# Shaping a minibinder for a Vibrio Sel1 repeat protein

The target, a Sel1 repeat family protein from Vibrio: MNKIFSLILLVGLIGCSQNQLVEDVNVAHSSCYSYSYGENGFEQDFDKAFEWCSIAAGKNEPSSLTLLAELYLAGNGTEKSALKARELYLKAAKQGHVHAQLMVFIVTSSYLYETSSDEDKVESLMYLKAASNSGYQKAIEVHNQFFGQKI

The starting design, a 94-residue minibinder: MDKEILKEIKKAIDNGEDPAKIEAQLQKLLQENPDNMDVIFFLMAFQGLDTEAKLEKLEKKIEKAKKEGNKEEYEKLMKEYREVRDNFIAPLPP

Backbone model:
């Protein structure tokens, strides 16, 4: 019997409680990432990335919220929407996701400049500073480009 | 105060002035007005606009290379696209 065939059968039998592998947040996130970047033996496929990222983000997983926001921001596998991207980045940023914190500032300040309220701008700056204070090097670089003084 | 100068720079952007010249003007304005929120957000917005314009031009070239089956040009352009995007947006950490 082929070892690959036996492994597939074993996973199927053990996985009675894992009939939900497609809905498992870790599996959904891994597929989201793999299709987004063409990694782990996957070819990049933004339609599939959007599908899997939406499943994982629906479970409020912060890295998947951040990936889904990136897809909306670029219009990859979905229509471009900076507003939707900001919403998703903000959900991840509130959970302490440092890259999403940086992206709240970038999206608010550049993509949504014309429509952002002063309140949104102040909030976005707070998250840039939070990401910088966490030691996230890219956030430190962005902060230092614009403020003239290092944190 | 700086809103009047920023309106003039906005007019120059709309008239199609060289993006490098516009950025130099904004960097000088920031240097003269450190920590000014209006200047900081305007400069960030301009950099985003300039990045999107670069990406849009690359997207058109990538579509053409894909349609023509030019695999080598497609891969070259995709690499350039990612470099331009990642310089502004930053790639998601692993």
């Amino acid at each position: 019997m082929n070892k690959i065939f036996s492994l597939i059968l074993l996973v199927g039998l053990i996985g009675c409680s894992q009939n939900q592998l497609v809905e498992d947040v870790n599996v959904a996130h891994s597929s989201c990432y793999s299709y987004s970047y063409g990694e782990n033996g996957f070819e990049q496929d933004f339609d599939k990335a959007f599908e899997w990222c939406s499943i994982a983000a629906g479970k409020n997983e912060p890295s998947s919220l951040t990936l889904l926001a990136e897809l909306y921001l670029a219009g990859n596998g979905t229509e471009k929407s900076a507003l939707k991207a900001r919403e998703l980045y903000l959900k991840a940023a509130k959970q302490g996701h440092v890259h999403a914190q940086l992206m709240v500032f970038i999206v608010t300040s550049s993509y949504l400049y014309e429509t952002s309220s002063d309140e949104d701008k102040v909030e976005s700056l707070m998250y840039l500073k939070a990401a910088s204070n966490s030691g996230y090097q890219k956030a430190i670089e962005v902060h230092n480009q614009f403020f003239g003084q290092k944190i | 105060m700086d809103k009047e100068i920023l309106k003039e720079i906005k007019k120059a952007i709309d008239n199609g002035e060289d993006p490098a010249k516009i950025e130099a003007q904004l960097q000088k304005l920031l240097q003269e007005n450190p920590d000014n929120m209006d200047v900081i957000f305007f400069l960030m917005a301009f950099q985003g606009l300039d990045t999107e314009a670069k990406l849009e031009k690359l997207e058109k070239k990538i579509e053409k290379a894909k349609k023509e089956g030019n695999k080598e040009e497609y891969e070259k352009l995709m690499k350039e696209y990612r470099e331009v995007r990642d310089n502004f947006i930053a790639p998601l950490p692993p």

The site is mostly helical. The binder's third helix lies against target residues including Phe105, Ser109, Tyr113 and Phe146, while its C-terminal tail reaches the target's His99, Met103 and Lys138. All structures and binding outcomes here are computed predictions, not laboratory measurements.

Each mutant is made from the working design, the best so far, and compared with it.

## The third helix and the tail

Q: Is binding preserved in the I40M, P91M mutant?

A: No, predicted binding is greatly reduced. Binder Ile40 originally rests against target Phe146 and Phe147, while Pro91 in the tail grazes target His99. The mutant cannot be placed reliably on the target, and neither substitution can be blamed alone. The starting design stays.

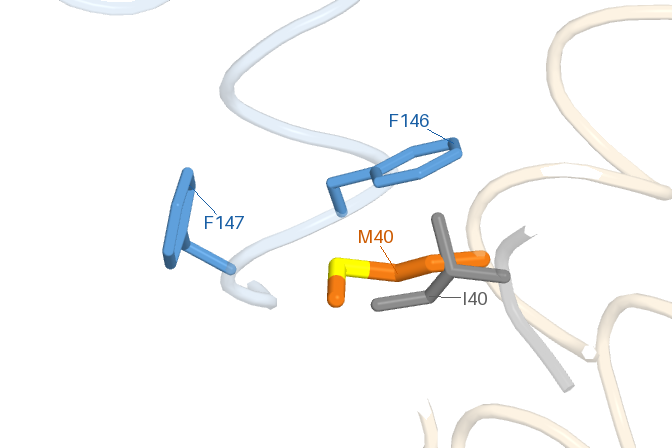
I40M beside target Phe146 and Phe147, with the old side chain gray, the new one orange and target residues blue. Dashes in these pictures mark polar contacts in a single prediction; the discussion ignores those that don't recur across predictions.

Q: Does binding rise after A90P?

A: Yes, predicted binding rises sharply. In the binder's tail, Ala90 meets only target Lys138, whereas proline also reaches His99, Met103 and Ile106. Its ring probably fills a hollow and stiffens the loop. Elsewhere, binder Gln47 gains a hydrogen bond to target Gln145. A90P is carried forward.

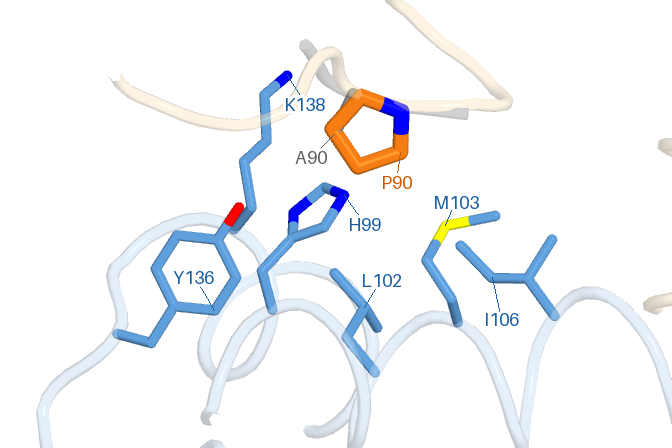
A90P among target His99, Met103, Ile106 and Lys138.

Q: Would the Q47N mutant outcompete the working design?

A: Plausibly not; they are predicted to be evenly matched. The shorter asparagine, on the third helix, loses the hydrogen bond to target Gln145, while a backbone hydrogen bond appears between binder Ala45 and target Ser109. The Gln145 bond seems dispensable, but Gln47 stays.

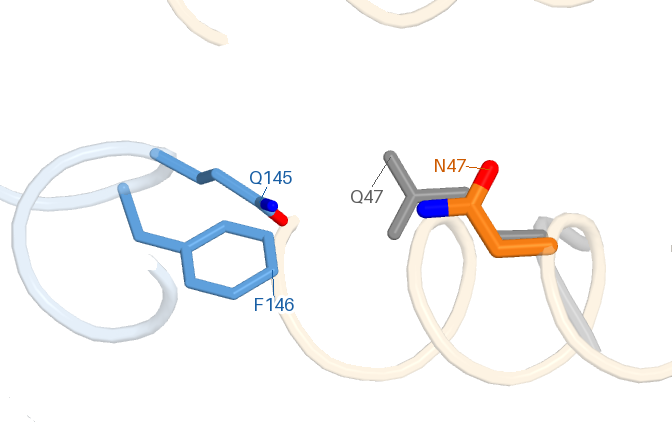
Q47N near target Gln145 and Phe146.

Q: Could D35G with L43F give the binder a tighter hold?

A: Yes, the modelled hold is tighter. In the loop before the third helix, binder Asp35 leans on target Phe147; glycine instead forms a backbone hydrogen bond with Phe146. Binder Phe43 meets that same Phe146, as leucine does, but offers an aromatic face. Either change could help, and both join the working design.

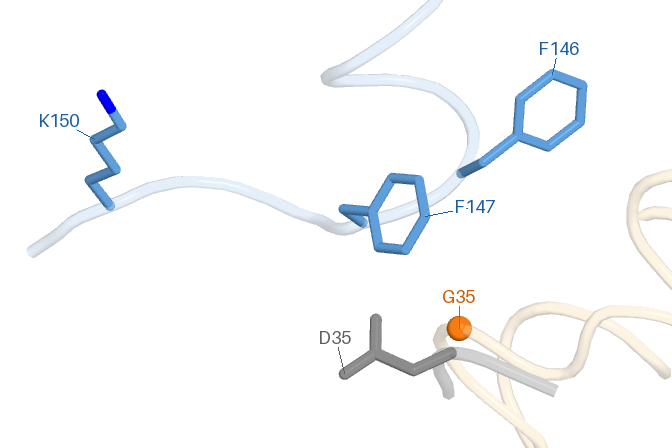
D35G near target Phe146, Phe147 and Lys150.

## The tail at position 90

Q: Does P90K strengthen, weaken or preserve binding?

A: It weakens binding greatly, by this prediction. Lysine gives up proline's contacts with target His99, Met103, Ile106 and Lys138 and finds no stable partner. A flexible, positive side chain likely suits neither the nonpolar surface nor the neighboring target lysine. Pro90 stays.

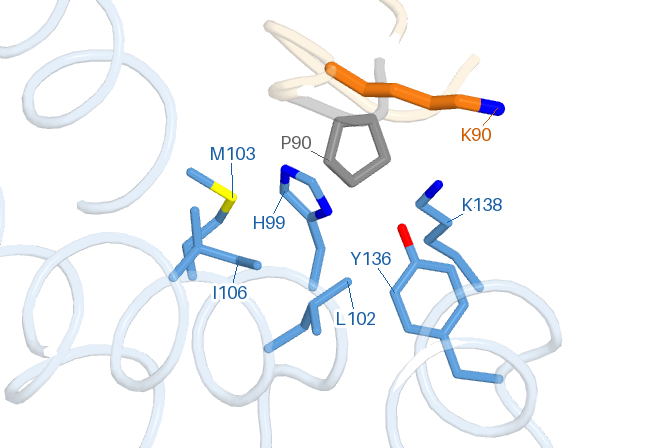
P90K with target His99, Met103, Ile106 and Lys138.

Q: Is binding preserved in the P90W mutant?

A: No, it is predicted to drop steeply. Tryptophan still touches target His99 and Lys138, adding a backbone hydrogen bond to His99, but loses Met103 and Ile106. Binder Ile89 also leaves Met103. Hydrophobic bulk apparently cannot replace proline's compact shape, so proline remains.

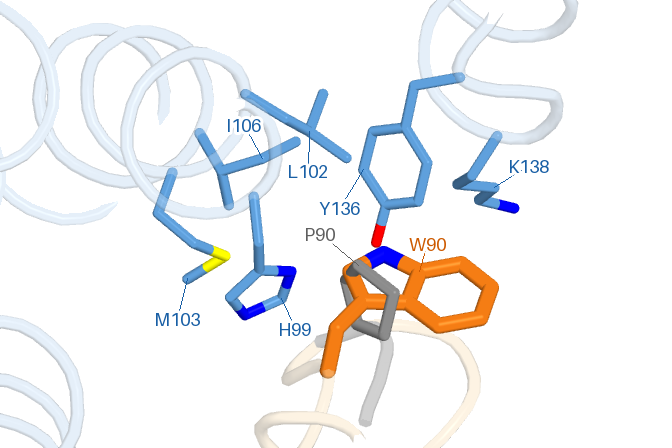
P90W amid target His99, Met103, Ile106 and Lys138.

## The third helix and the loop before it

Q: Does binding rise after F41D?

A: No, computed binding falls a long way. Binder Phe41 nestles among target Phe105, Thr108, Ser109, Tyr113, Lys121 and Leu125. Aspartate keeps Tyr113, hydrogen-bonds to Ser109 and forms a salt bridge with Lys121, but these links seem poor compensation for the lost nonpolar contact. Phe41 stays.

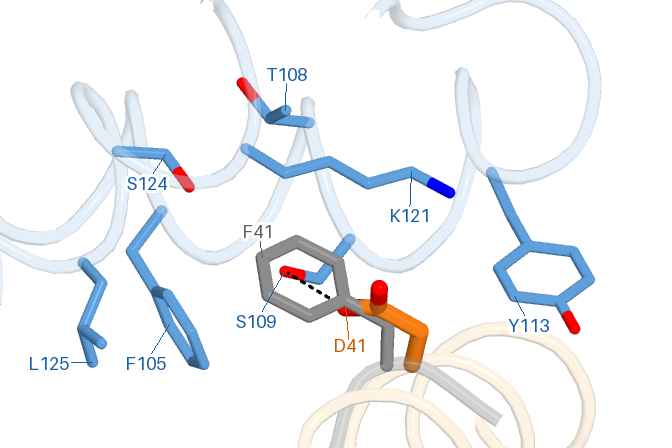
F41D among target Phe105, Ser109, Tyr113 and Lys121.

Q: Would the G35M mutant outcompete the working design?

A: Probably not; the prediction puts them about level. Methionine trades glycine's backbone hydrogen bond with target Phe146 for contact with Phe147, suggesting that this bond is not essential. The working design keeps Gly35.

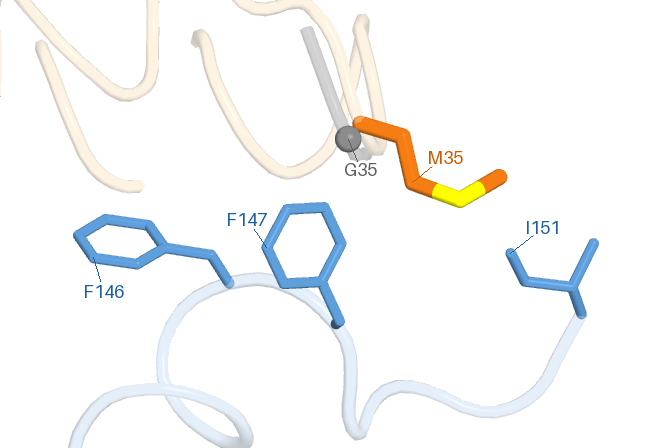
G35M beside target Phe146, Phe147 and Ile151.

Q: Could M44Y tighten the binder's hold?

A: No, a much looser hold is predicted. Tyrosine touches target Phe105, Ile106, Ser109 and Phe146 just as methionine does. Binder Gly35 loses its hydrogen bond, but that is tolerated in G35M, so the contacts do not explain the drop. Perhaps the rigid, hydroxyl-bearing ring fits less comfortably than pliable Met44, which stays.

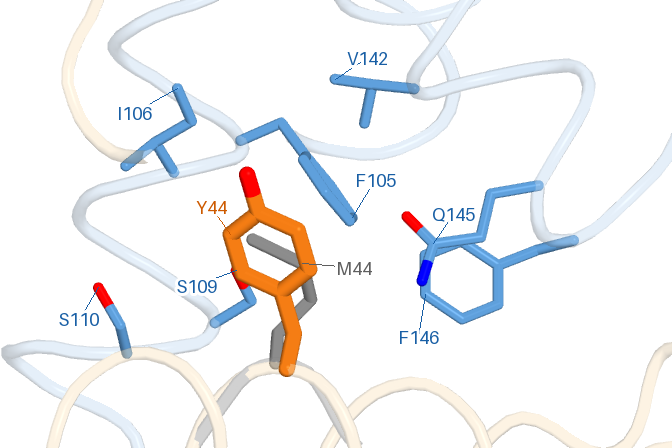
M44Y among target Phe105, Ile106, Ser109 and Phe146.

Q: Is M37P likely to strengthen, weaken or preserve binding?

A: It preserves binding, by the computed estimate. Binder Met37 lies against target Lys121, Val122 and Leu125, while proline only brushes Leu125. These contacts appear peripheral, and proline is often tolerated near the start of a helix. The working design is unchanged.

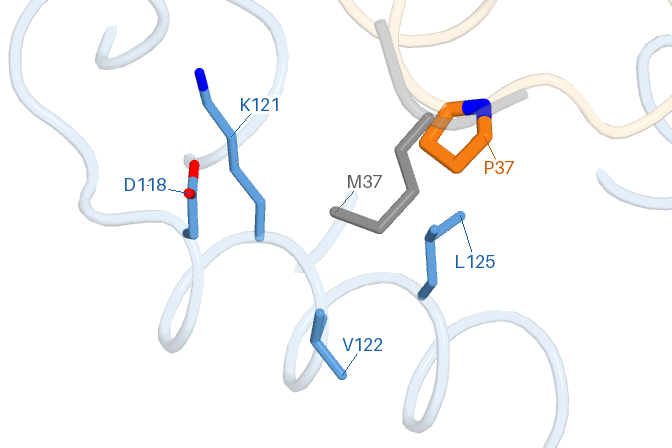
M37P near target Lys121, Val122 and Leu125.

Q: Is binding preserved in the F41R mutant?

A: No, predicted binding is much reduced. Arginine retains target Tyr113 and Lys121 but loses Phe105, Thr108, Ser109 and Leu125. As with aspartate, a charged group seems a poor replacement for the ring. The binder keeps Phe41.

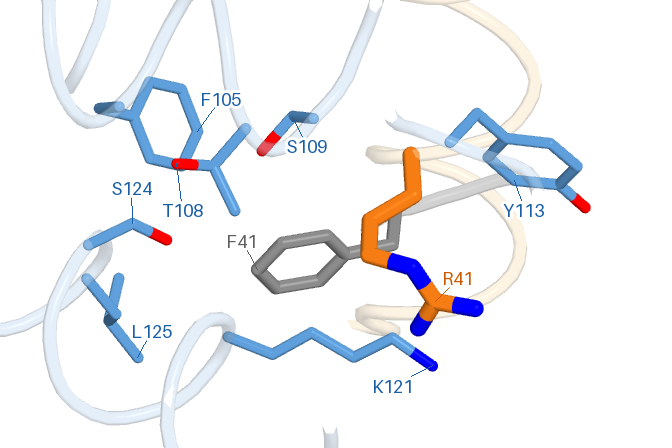
F41R with target Phe105, Tyr113, Lys121 and Leu125.

Q: Does binding rise after I40Y?

A: No, it is predicted to fall. Tyrosine keeps isoleucine's contacts with target Phe105 and Phe146, exchanges Phe147 for Gln145 and hydrogen-bonds to the Val142 backbone. However, binder Leu30 and Phe43 lose target Phe146, and binder Met44 loses target Ile106. The larger ring may displace its neighbors. Ile40 stays.

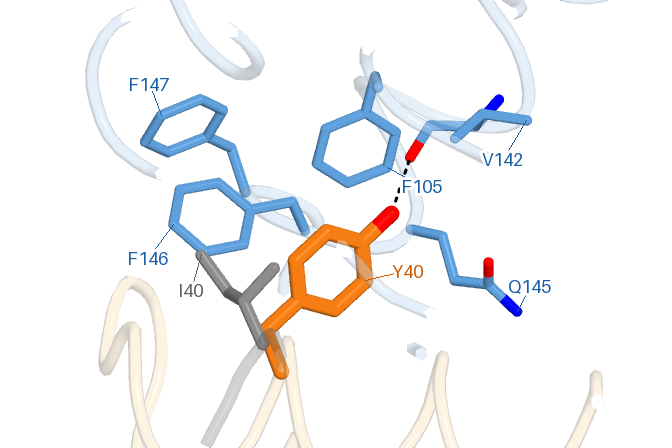
I40Y beside target Phe105, Val142, Gln145 and Phe146.

## Across the helix, loop and tail

Q: Would the F41R, P90A mutant outcompete the working design?

A: No, it is expected to lose by a wide margin. It removes both the binder's ring beside target Phe105 and its proline against target Met103 and Ile106. No dependable bound arrangement emerges, consistent with earlier comparisons disfavoring each replacement separately. Neither is kept.

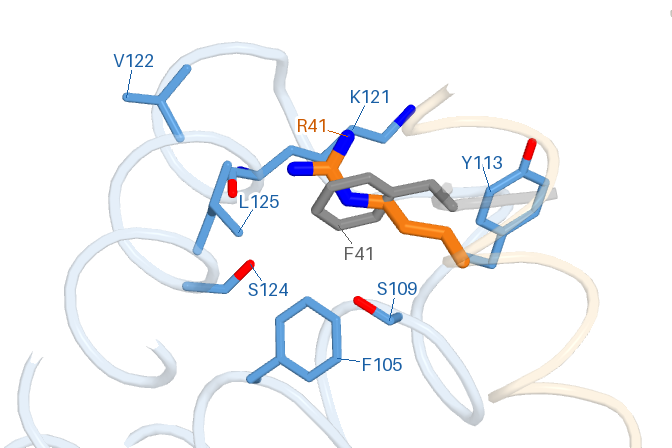
F41R near target Phe105, Ser109, Tyr113 and Lys121.

Q: Could G35L give the binder a tighter hold?

A: No, the modelled hold stays similar. Like methionine, leucine settles against target Phe147 and gives up the backbone hydrogen bond to Phe146. This loop position looks permissive, and Gly35 remains.

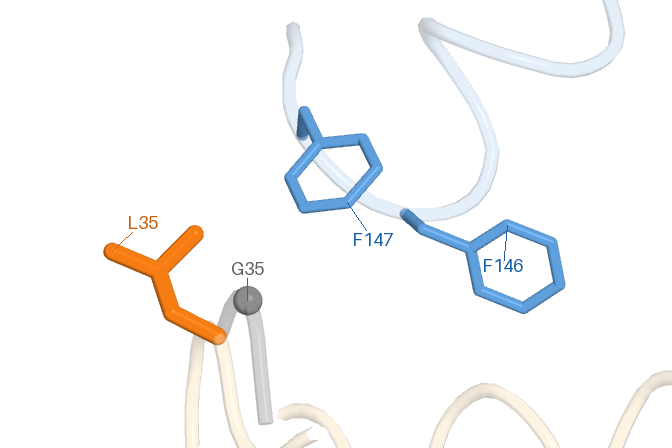
G35L beside target Phe146 and Phe147.

Q: Does P93I strengthen, weaken or preserve binding?

A: It preserves binding, as predicted here. Binder Pro93 touches target His99 and Tyr136, whereas isoleucine meets Tyr33. The tail's tip can apparently change partners at little cost. The substitution is not carried forward.

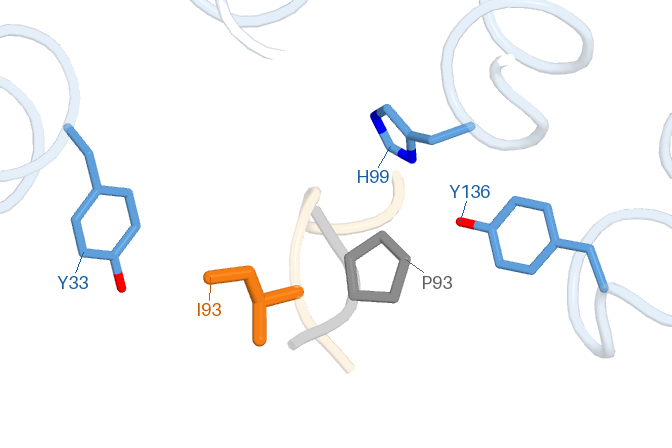
P93I with target Tyr33, His99 and Tyr136.

Q: Is binding preserved in the A45Y mutant?

A: Preserved and improved, according to the prediction. On the third helix, Ala45 touches target Tyr113 and shares a backbone hydrogen bond with Ser109. Tyrosine loses that bond but keeps Tyr113 and extends to touch and hydrogen-bond with target Glu114. This reach plausibly outweighs the losses, which include binder Gly35's hydrogen bond. A45Y is kept.

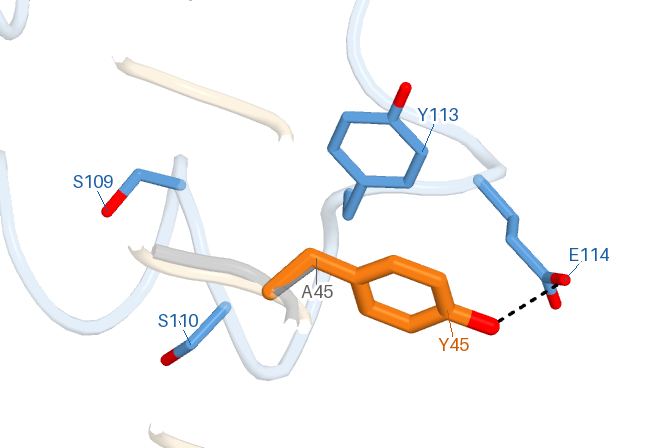
A45Y beside target Ser109, Tyr113 and Glu114.

## The whole interface

The best design overall combines D35G, L43F, A45Y and A90P. It is predicted to bind far better than the start, with a confidently modelled interface.

Its sequence: MDKEILKEIKKAIDNGEDPAKIEAQLQKLLQENPGNMDVIFFFMYFQGLDTEAKLEKLEKKIEKAKKEGNKEEYEKLMKEYREVRDNFIPPLPP

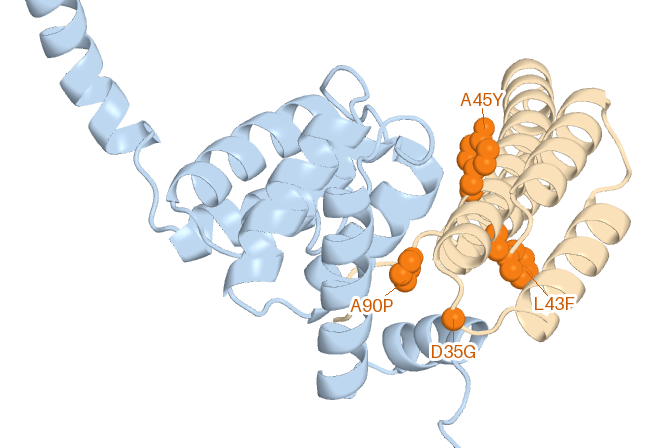
The final complex, with the target pale blue, the binder pale orange and side chains that differ from the start as orange spheres.

For this target, the predictions favor a close-fitting nonpolar face on the binder's third helix: branched Ile40, aromatic Phe41 and flexible Met44, gathered around target Phe105. They also favor Tyr45 reaching target Glu114, and compact Pro90 against target Met103 and Ile106. Binder Gly35 and Phe43 help when introduced together, though their separate contributions are unresolved.

Binder positions 35, 37, 47 and 93 appear to leave room for variation. The predictions argue against either charge at 41, tyrosine at 40 or 44, and alanine, lysine or tryptophan at 90. They also discourage adding a hydrogen bond or salt bridge at the expense of the central nonpolar fit.